Editing a nanobody against ribosomal protein bS20

The target is bacterial bS20, a protein of the small ribosomal subunit: MPTHKATWKRLRQDKRRRAQNVTEKSRLRTSVKKLRATCAEGDRERAKEELPGATSLLDKAGKRRTIHPRTAARKKSRLQRLVNKLSG

The starting binder is a nanobody of 116 residues: QVQLQESGGGLVQPGGSLRLSCAASGDISSIFRMGWYRQSPGKQRELVATIYRGGKTTHVYSVKGRFTISRENAKNAWYLQMNSLKPEDTGVYYCHALSEDVEESWGQGTQVTVSS

Structure prediction before any mutation:
């Protein structure tokens, strides 16, 4: 009895998961783009304020496998290094 | 990925002026900050001035008011206008690029000599 019902439930859950992954990637791209623009302006204080939000999204995306964990770690390291190079 | 070539150095008397140019080629869109550094004989290379992609400029105290860093986007070129030159400004001047991926590129340098 669970075969058809369980299959449809699993298909709906898979569709929701894929939609959440697309949304998470879009939020991540937007946050990283904003931080990089702030860095290009040379605004160290605003970049330091924005960095935790961007790194949090990268950490979550890596933990959830929305992106590969090694990719998330690499991007986080590079963003930190970029912020560190601003005026000081 | 970015290649830099300096020009405009030379011999000048104290109080004179020079304009250094830095031409960039390669992956120019990745450049997030450009800088000028200088190295006097027997000393370490030191920062002189920077310009960010967004237009913010910085300069060290010893050149403030005398040197101006600028950019000409149409030519993919950066400049250091050096006025009121002093013998202490003598050295090799290097153009430096910092990319968004925190990769650094250096030019080969141009000699500036300020002497009577």
């Amino acid at each position: 009895m669970p075969t058809h019902k369980a299959t449809w439930k699993r298909l709906r859950q898979d569709k929701r998961r894929r939609a959440q992954n697309v949304t998470e990637k879009s939020r991540l791209r937007t946050s990283v783009k904003k931080l990089r623009a702030t860095c290009a302006e040379g605004d160290r204080e605003r970049a330091k304020e924005e960095l935790p939000g961007a790194t949090s999204l990268l950490d979550k995306a890596g933990k959830r496998r929305t992106i590969h964990p090694r990719t998330a770690a690499r991007k986080k390291s590079r963003l930190q290094r970029l912020v560190n190079k601003l005026s000081g | 990925q970015v290649q830099l070539q300096e020009s405009g150095g030379g011999l000048v008397q104290p109080g004179g002026s020079l304009r250094l140019s830095c031409a960039a080629s390669g992956d120019i869109s990745s450049i997030f900050r450009m800088g000028w550094y200088r190295q006097s004989p027997g000393k370490q290379r030191e920062l002189v001035a920077t310009i960010y992609r967004g237009g913010k400029t910085t300069h060290v105290y010893s050149v403030k008011g005398r040197f101006t860093i600028s950019r000409e986007n149409a030519k993919n070129a950066w400049y250091l206008q050096m006025n009121s030159l002093k013998p202490e400004d003598t050295g090799v001047y290097y153009c430096h690029a910092l990319s968004e991926d925190v990769e650094e590129s250096w030019g080969q340098g141009t000699q500036v000599t300020v002497s009577s």

The site brought together two helical stretches of the target and the loops just after them. One ran from Arg36 through Cys39, Ala40 and Glu41 to Gly42, and the other included Arg78, Arg81, Leu82, Lys85 and Leu86. The site thus mixed small and hydrophobic residues with long, positively charged ones. Nanobody residues are numbered straight along the chain, without an antibody numbering scheme. All structures and outcomes here were computed rather than measured, and real binding may differ.

The first mutant changed the binder's Tyr52 to Gln and Asp101 to Tyr. Tyr52, in CDR2, had rested on the target's Gly42 and Leu86 and hydrogen bonded to Ser87, while Asp101, in CDR3, had formed a salt bridge with Arg78. Our model estimated that the pair diminished binding. It could not place the mutant reliably, so any reason is an inference, but both a broad ring and a charge pair had been given up.

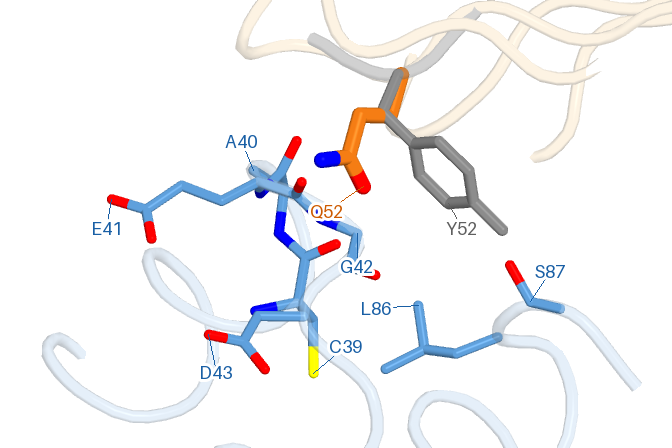
Tyr52 to Gln, laid onto the earlier pose near target Gly42, Leu86 and Ser87, with the old side chain gray, the new one orange and target residues blue. Only one of the repeated predictions is pictured each time, with dashes for its possible hydrogen bonds; the text counts only contacts that most of the models share.

Next, again on the starting design, came Phe32 to Trp, Lys56 to Arg and Val102 to Ile. Phe32, in CDR1, had touched the target's Cys39, Ala40, Leu82 and Leu86. Lys56 had lain against Gly42 and hydrogen bonded to its backbone, and Val102 had sat against Arg81, Leu82 and Lys85. The predicted verdict was destabilizing, with no dependable pose. Each edit kept the chemistry but added bulk, so crowding is one possibility.

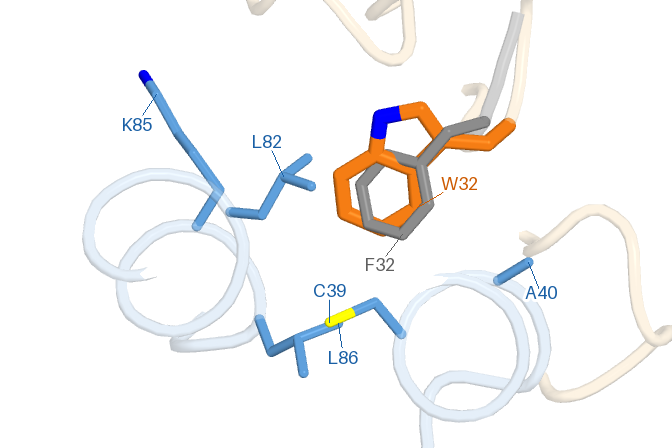
Phe32 to Trp beside target Cys39, Ala40, Leu82 and Leu86.

Another mutant tried Tyr52 to Lys, Gly54 to Asn and Val102 to Ser. Gly54 had made a backbone-to-backbone hydrogen bond with the target's Ala40, while the other two had supplied the packing already described. Binding dropped, per the model, and the placement was uncertain. Polar side chains may have been poor covers for the target's Leu82 and Leu86.

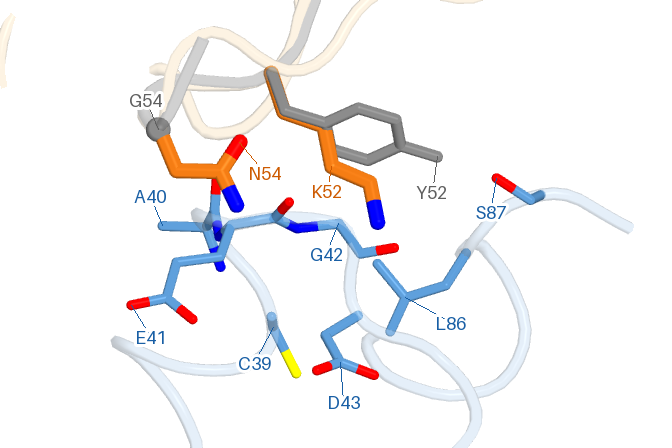
Tyr52 to Lys and Gly54 to Asn, laid onto the earlier pose near target Ala40, Gly42 and Leu86.

The following mutant combined Tyr52 to Met, Arg53 to Tyr and Val102 to Gln. Arg53 had leaned on the target's Ala40, while Tyr52 and Val102 had met Leu86 and Leu82, respectively. With these edits applied, predicted binding was reduced. No trustworthy structure emerged to show which edit mattered.

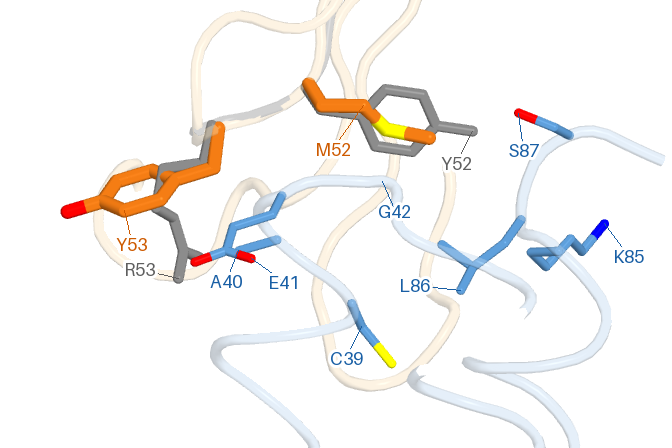
Tyr52 to Met and Arg53 to Tyr, laid onto the earlier pose near target Ala40, Gly42 and Leu86.

Tyr52 to Val was then paired with Leu98 to Asp. The tyrosine had spanned the target's Gly42 and Leu86, and Leu98, in CDR3, had lain against Lys85. For modeled binding, the pair was harmful, and the pose was unresolved. An acid beside a lysine sounds attractive, but lysine also has a long hydrocarbon stem, which leucine can cover and aspartate cannot.

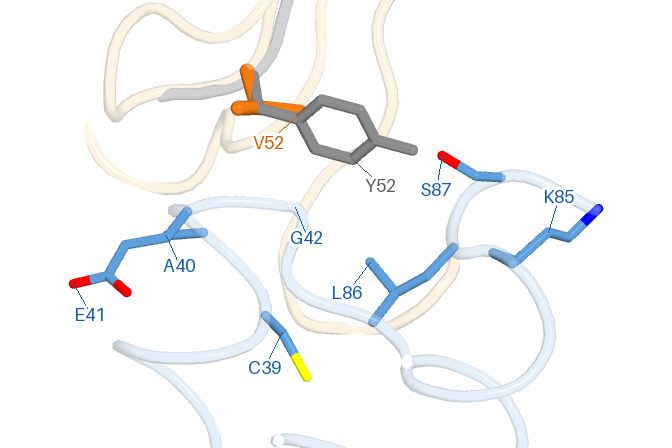
Tyr52 to Val, laid onto the earlier pose near target Gly42, Leu86 and Ser87.

Then came Arg33 to Tyr, Tyr52 to Leu and Asp101 to Tyr. Arg33, in CDR1, had hydrogen bonded to the backbone of the target's Lys85, Tyr52 to Ser87, and Asp101 had paired with Arg78. When these edits were modeled, the complex was destabilized and had no convincing arrangement. Losing several polar anchors together could account for that.

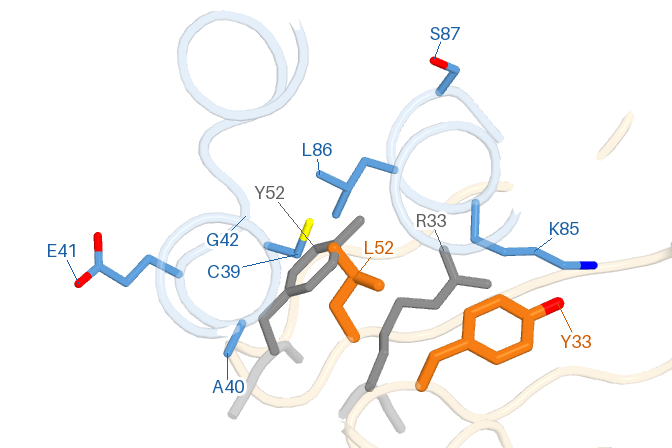
Tyr52 to Leu and Arg33 to Tyr near target Gly42, Lys85 and Leu86.

The next mutant changed Tyr52 to Val and Arg53 to Met, neighbors that had covered the target's Ala40, Gly42 and Leu86. Our model estimated that this diminished binding, and it could not settle on a pose. Every mutant lacking Tyr52 had so far fared worse, which suggested a need for the tyrosine, although it was never changed alone.

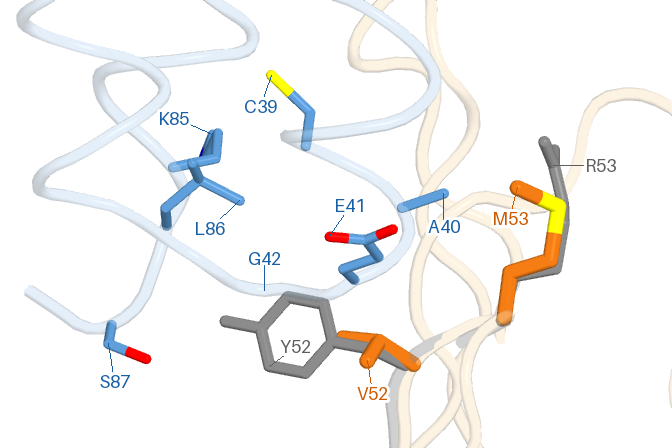
Tyr52 to Val and Arg53 to Met, laid onto the earlier pose near target Ala40, Gly42 and Leu86.

Arg53 to Trp and Leu98 to His followed, replacing the residues that had touched the target's Ala40 and Lys85. The computed verdict was destabilizing, again without a reliable structure. Rigid rings may have fitted less easily than the flexible chains they replaced.

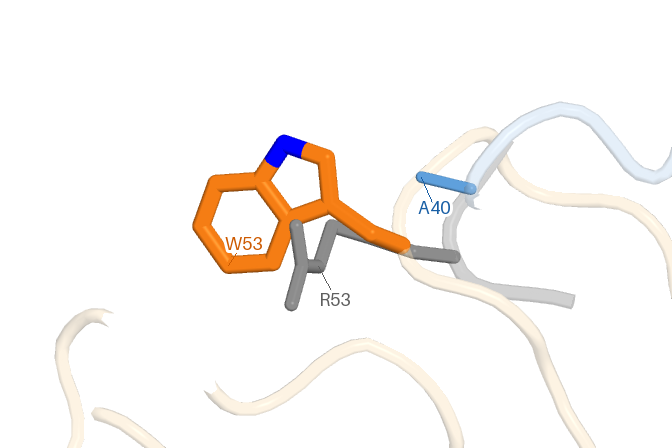
Arg53 to Trp beside target Ala40.

The same contacts with Ala40 and Lys85 were probed by Arg53 to Val and Leu98 to Trp. Binding fell, per the model. The binder's position was too uncertain to read contacts from, leaving the cause open.

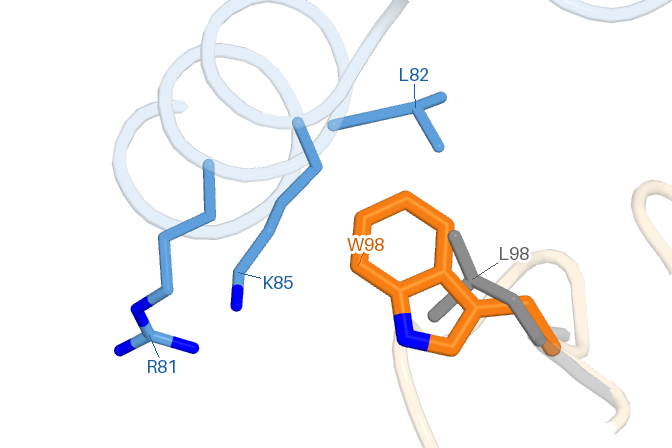
Leu98 to Trp beside target Arg81, Leu82 and Lys85.

Still on the starting design, a mutant joined Arg53 to Lys with Glu100 to Phe. Arg53 had rested on the target's Ala40, and Glu100, in CDR3, had made a salt bridge with Arg36. With both applied, predicted binding was greatly enhanced, and this became the best design so far. Lys53 made a backbone-to-backbone hydrogen bond with Ala40, and Phe100 lay across Arg36 and Ala40. The binder's Asp101 switched its salt bridge from Arg78 to Arg36. The design thus seemed to gain a ring against the helix while keeping an acid on Arg36, though neither edit was tested alone.

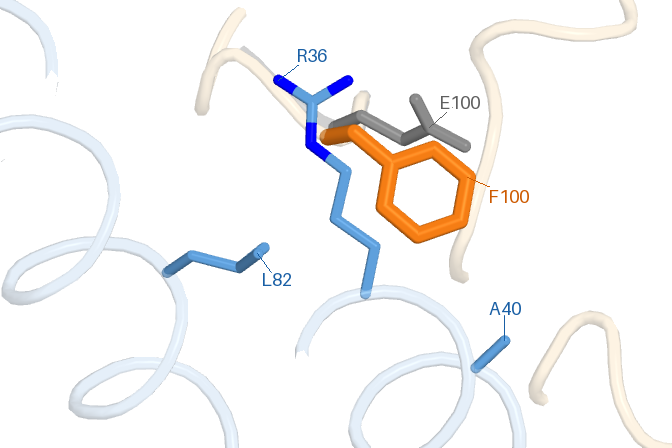
Glu100 to Phe beside target Arg36, Ala40 and Leu82.

On that background came Phe32 to Val, Thr58 to Asn and Phe100 to Tyr. Phe32 now touched the target's Cys39, Leu82 and Leu86, Thr58 had no lasting contact, and Phe100 covered Arg36 and Ala40. For predicted binding, the set was beneficial, and it was carried forward as the best design so far. Val32 met Cys39 and Ala40, Tyr100 kept the ring's contacts, and Asn58 stayed clear of the target. The binder's Val102 also reached Arg78. A smaller residue at 32 may have let the loops settle closer, but the credit could not be divided.

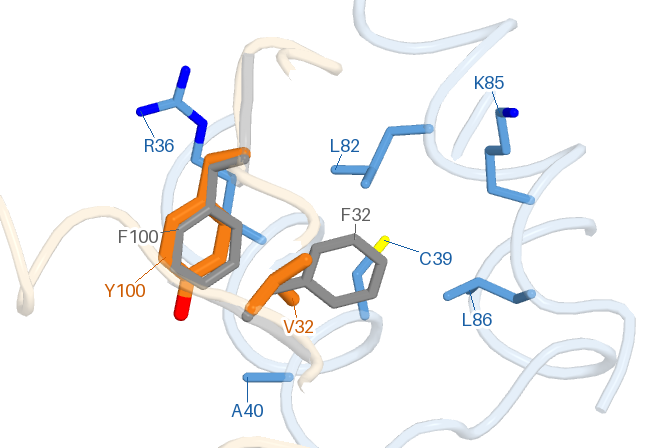
Phe32 to Val and Phe100 to Tyr near target Arg36, Cys39, Ala40 and Leu82.

The next mutant took Gly54 to Ser and Glu104 to Asn. Gly54 had bonded to the backbone of the target's Ala40, and Glu104 had formed a salt bridge with Lys85. When the pair was modeled, the complex was strongly destabilized. Ser54 kept the backbone bond and added contact with Glu41, but Asn104 merely rested against Lys85. Despite some new contacts elsewhere, the binder's Val32 and Tyr100 came off Ala40, and Lys56 no longer lay against Gly42. The lost charge pair, or a side chain nudging CDR2 aside, could explain the drop.

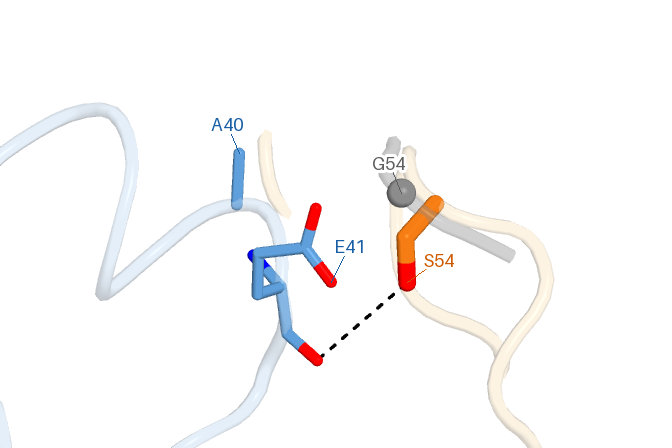
Gly54 to Ser beside target Ala40 and Glu41.

Val32 to Arg, Tyr52 to Phe and Tyr100 to Trp came next. In the best design so far, all three had touched the target's Ala40, with Tyr52 also covering Glu41, Gly42 and Leu86. Our model estimated that the edits greatly diminished binding. The nanobody moved to a different pose, where Arg32 formed salt bridges with the target's Glu45 and Glu49, Phe52 touched Glu45, and Trp100 had no consistent partner. A long, charged residue probably did not suit the nonpolar patch that Val32 had occupied.

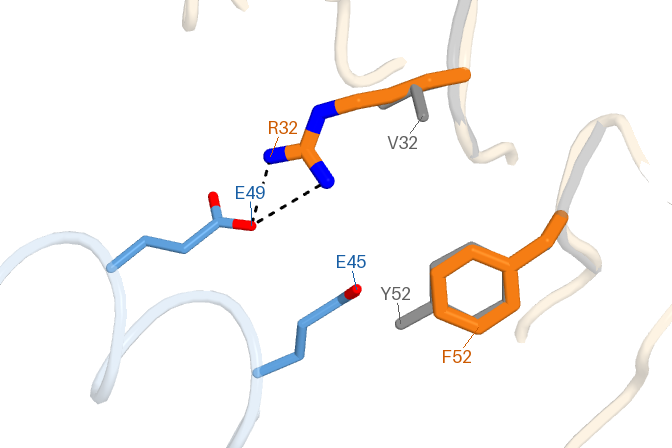
Tyr52 to Phe and Val32 to Arg near target Glu45 and Glu49, with the old binder laid onto the new pose.

Another mutant changed Arg33 to His, Tyr52 to Asn and Tyr100 to Asn. The arginine had reached the backbone of the target's Lys85, and the tyrosines had flanked Ala40. The predicted verdict was strongly destabilizing, and no credible pose remained. The shorter replacements probably could not cover the same surface.

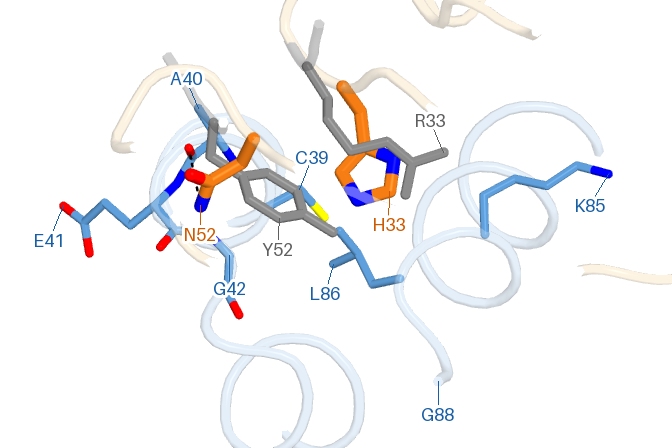
Tyr52 to Asn and Arg33 to His near target Ala40, Gly42, Lys85 and Leu86.

Then Lys53 to Arg, Gly54 to Asn and Tyr100 to Glu were tried. Lys53 and Gly54 had both bonded to the backbone of the target's Ala40, and Tyr100 had covered Arg36 and Ala40. Binding dropped sharply, per the model. Arg53 kept its backbone bond, so that bond did not require lysine. Asn54 bonded to Glu41 instead of Ala40, Glu100 touched only Arg36, and Val32 lost Cys39. As with serine, a side chain at 54 reached Glu41 in a mutant that fared poorly, hinting that glycine suited this close approach.

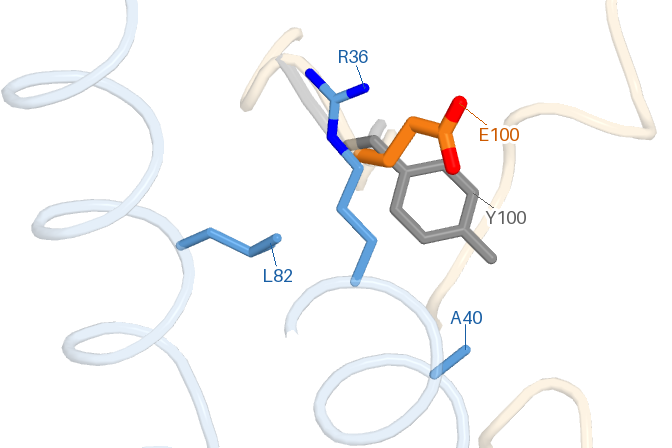
Tyr100 to Glu beside target Arg36, Ala40 and Leu82.

A further mutant combined Lys53 to Ser, Asn58 to Thr and Tyr100 to Glu. Lys53 and Tyr100 had both engaged the target's Ala40, while Asn58 had no regular partner. With these applied, predicted binding was reduced. Ser53 only grazed Ala40, Thr58 remained out of contact, and Val32 lost Ala40. Glu100 made a salt bridge and a backbone hydrogen bond with Arg36, but these apparently did not repay the looser hold on Ala40.

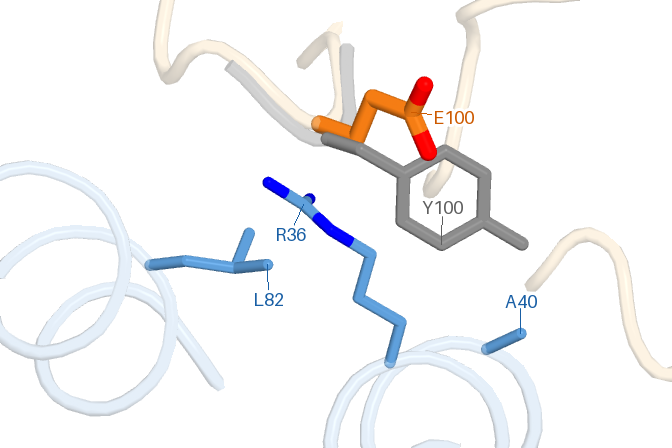
Tyr100 to Glu near target Arg36, Ala40 and Leu82.

In CDR3, Leu98 to Ile, Ser99 to Leu and Tyr100 to Trp came together. Leu98 had lain against the target's Lys85, Ser99 had brushed Leu82, and Tyr100 had covered Arg36 and Ala40. For modeled binding, the set was harmful. Ile98 added Leu86, Trp100 added Leu82, and Leu99 still hardly reached the target. Meanwhile the binder's Val32 and Tyr52 left Ala40, and Arg33 lost its bond to the Lys85 backbone. The extra bulk may have shifted the binder toward the leucines at the expense of those anchors.

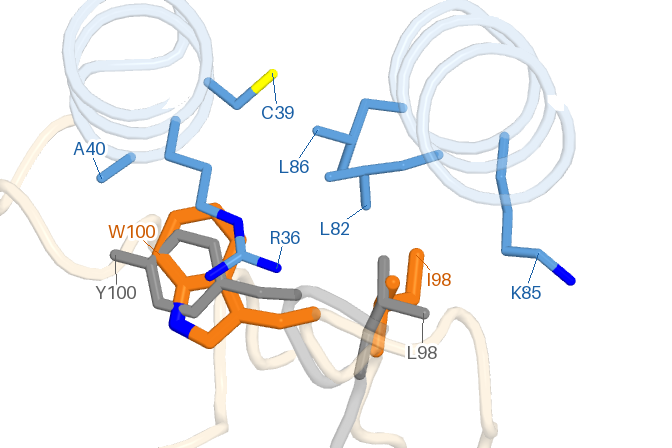
Tyr100 to Trp and Leu98 to Ile near target Arg36, Ala40, Leu82, Lys85 and Leu86.

The best design overall differed from the start by Phe32 to Val, Arg53 to Lys, Thr58 to Asn and Glu100 to Tyr. It was predicted to bind far better, with a confidently modeled interface.

Its sequence is: QVQLQESGGGLVQPGGSLRLSCAASGDISSIVRMGWYRQSPGKQRELVATIYKGGKTNHVYSVKGRFTISRENAKNAWYLQMNSLKPEDTGVYYCHALSYDVEESWGQGTQVTVSS

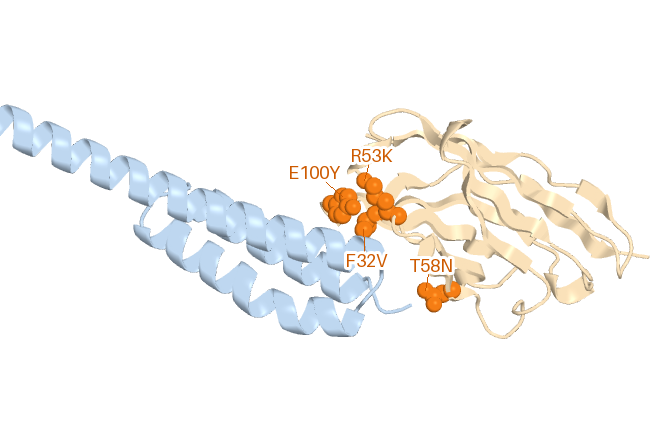
The whole final complex, with the target pale blue, the binder pale orange and the side chains that differ from the start as orange spheres.

The predictions favored a binder that closely surrounds the target's Ala40. That meant a compact nonpolar Val32 against Cys39 and Ala40, Tyr52 spanning Ala40 to Gly42 and Leu86, and backbone hydrogen bonds from Lys53 and Gly54. At binder position 100, they favored a single aromatic ring, Phe or Tyr, across Arg36 and Ala40. Around this center, the target's basic residues were best met in two ways: with acids, Asp101 on Arg36 and Glu104 on Lys85, and with aliphatic side chains, Leu98 on Lys85 and Val102 along Arg78, Arg81, Leu82 and Lys85. The binder's Arg33 and Lys56 added hydrogen bonds to the target's backbone.

The predictions disfavored mutants that replaced Tyr52 or Leu98, added a side chain at 54, removed the acid at 101 or 104, or put Trp or Arg at 32 or Trp at 100. Since edits always came in groups, these are tendencies rather than rules for single residues. In the modeled complexes, new contacts elsewhere did not make up for loosening the fit around Ala40.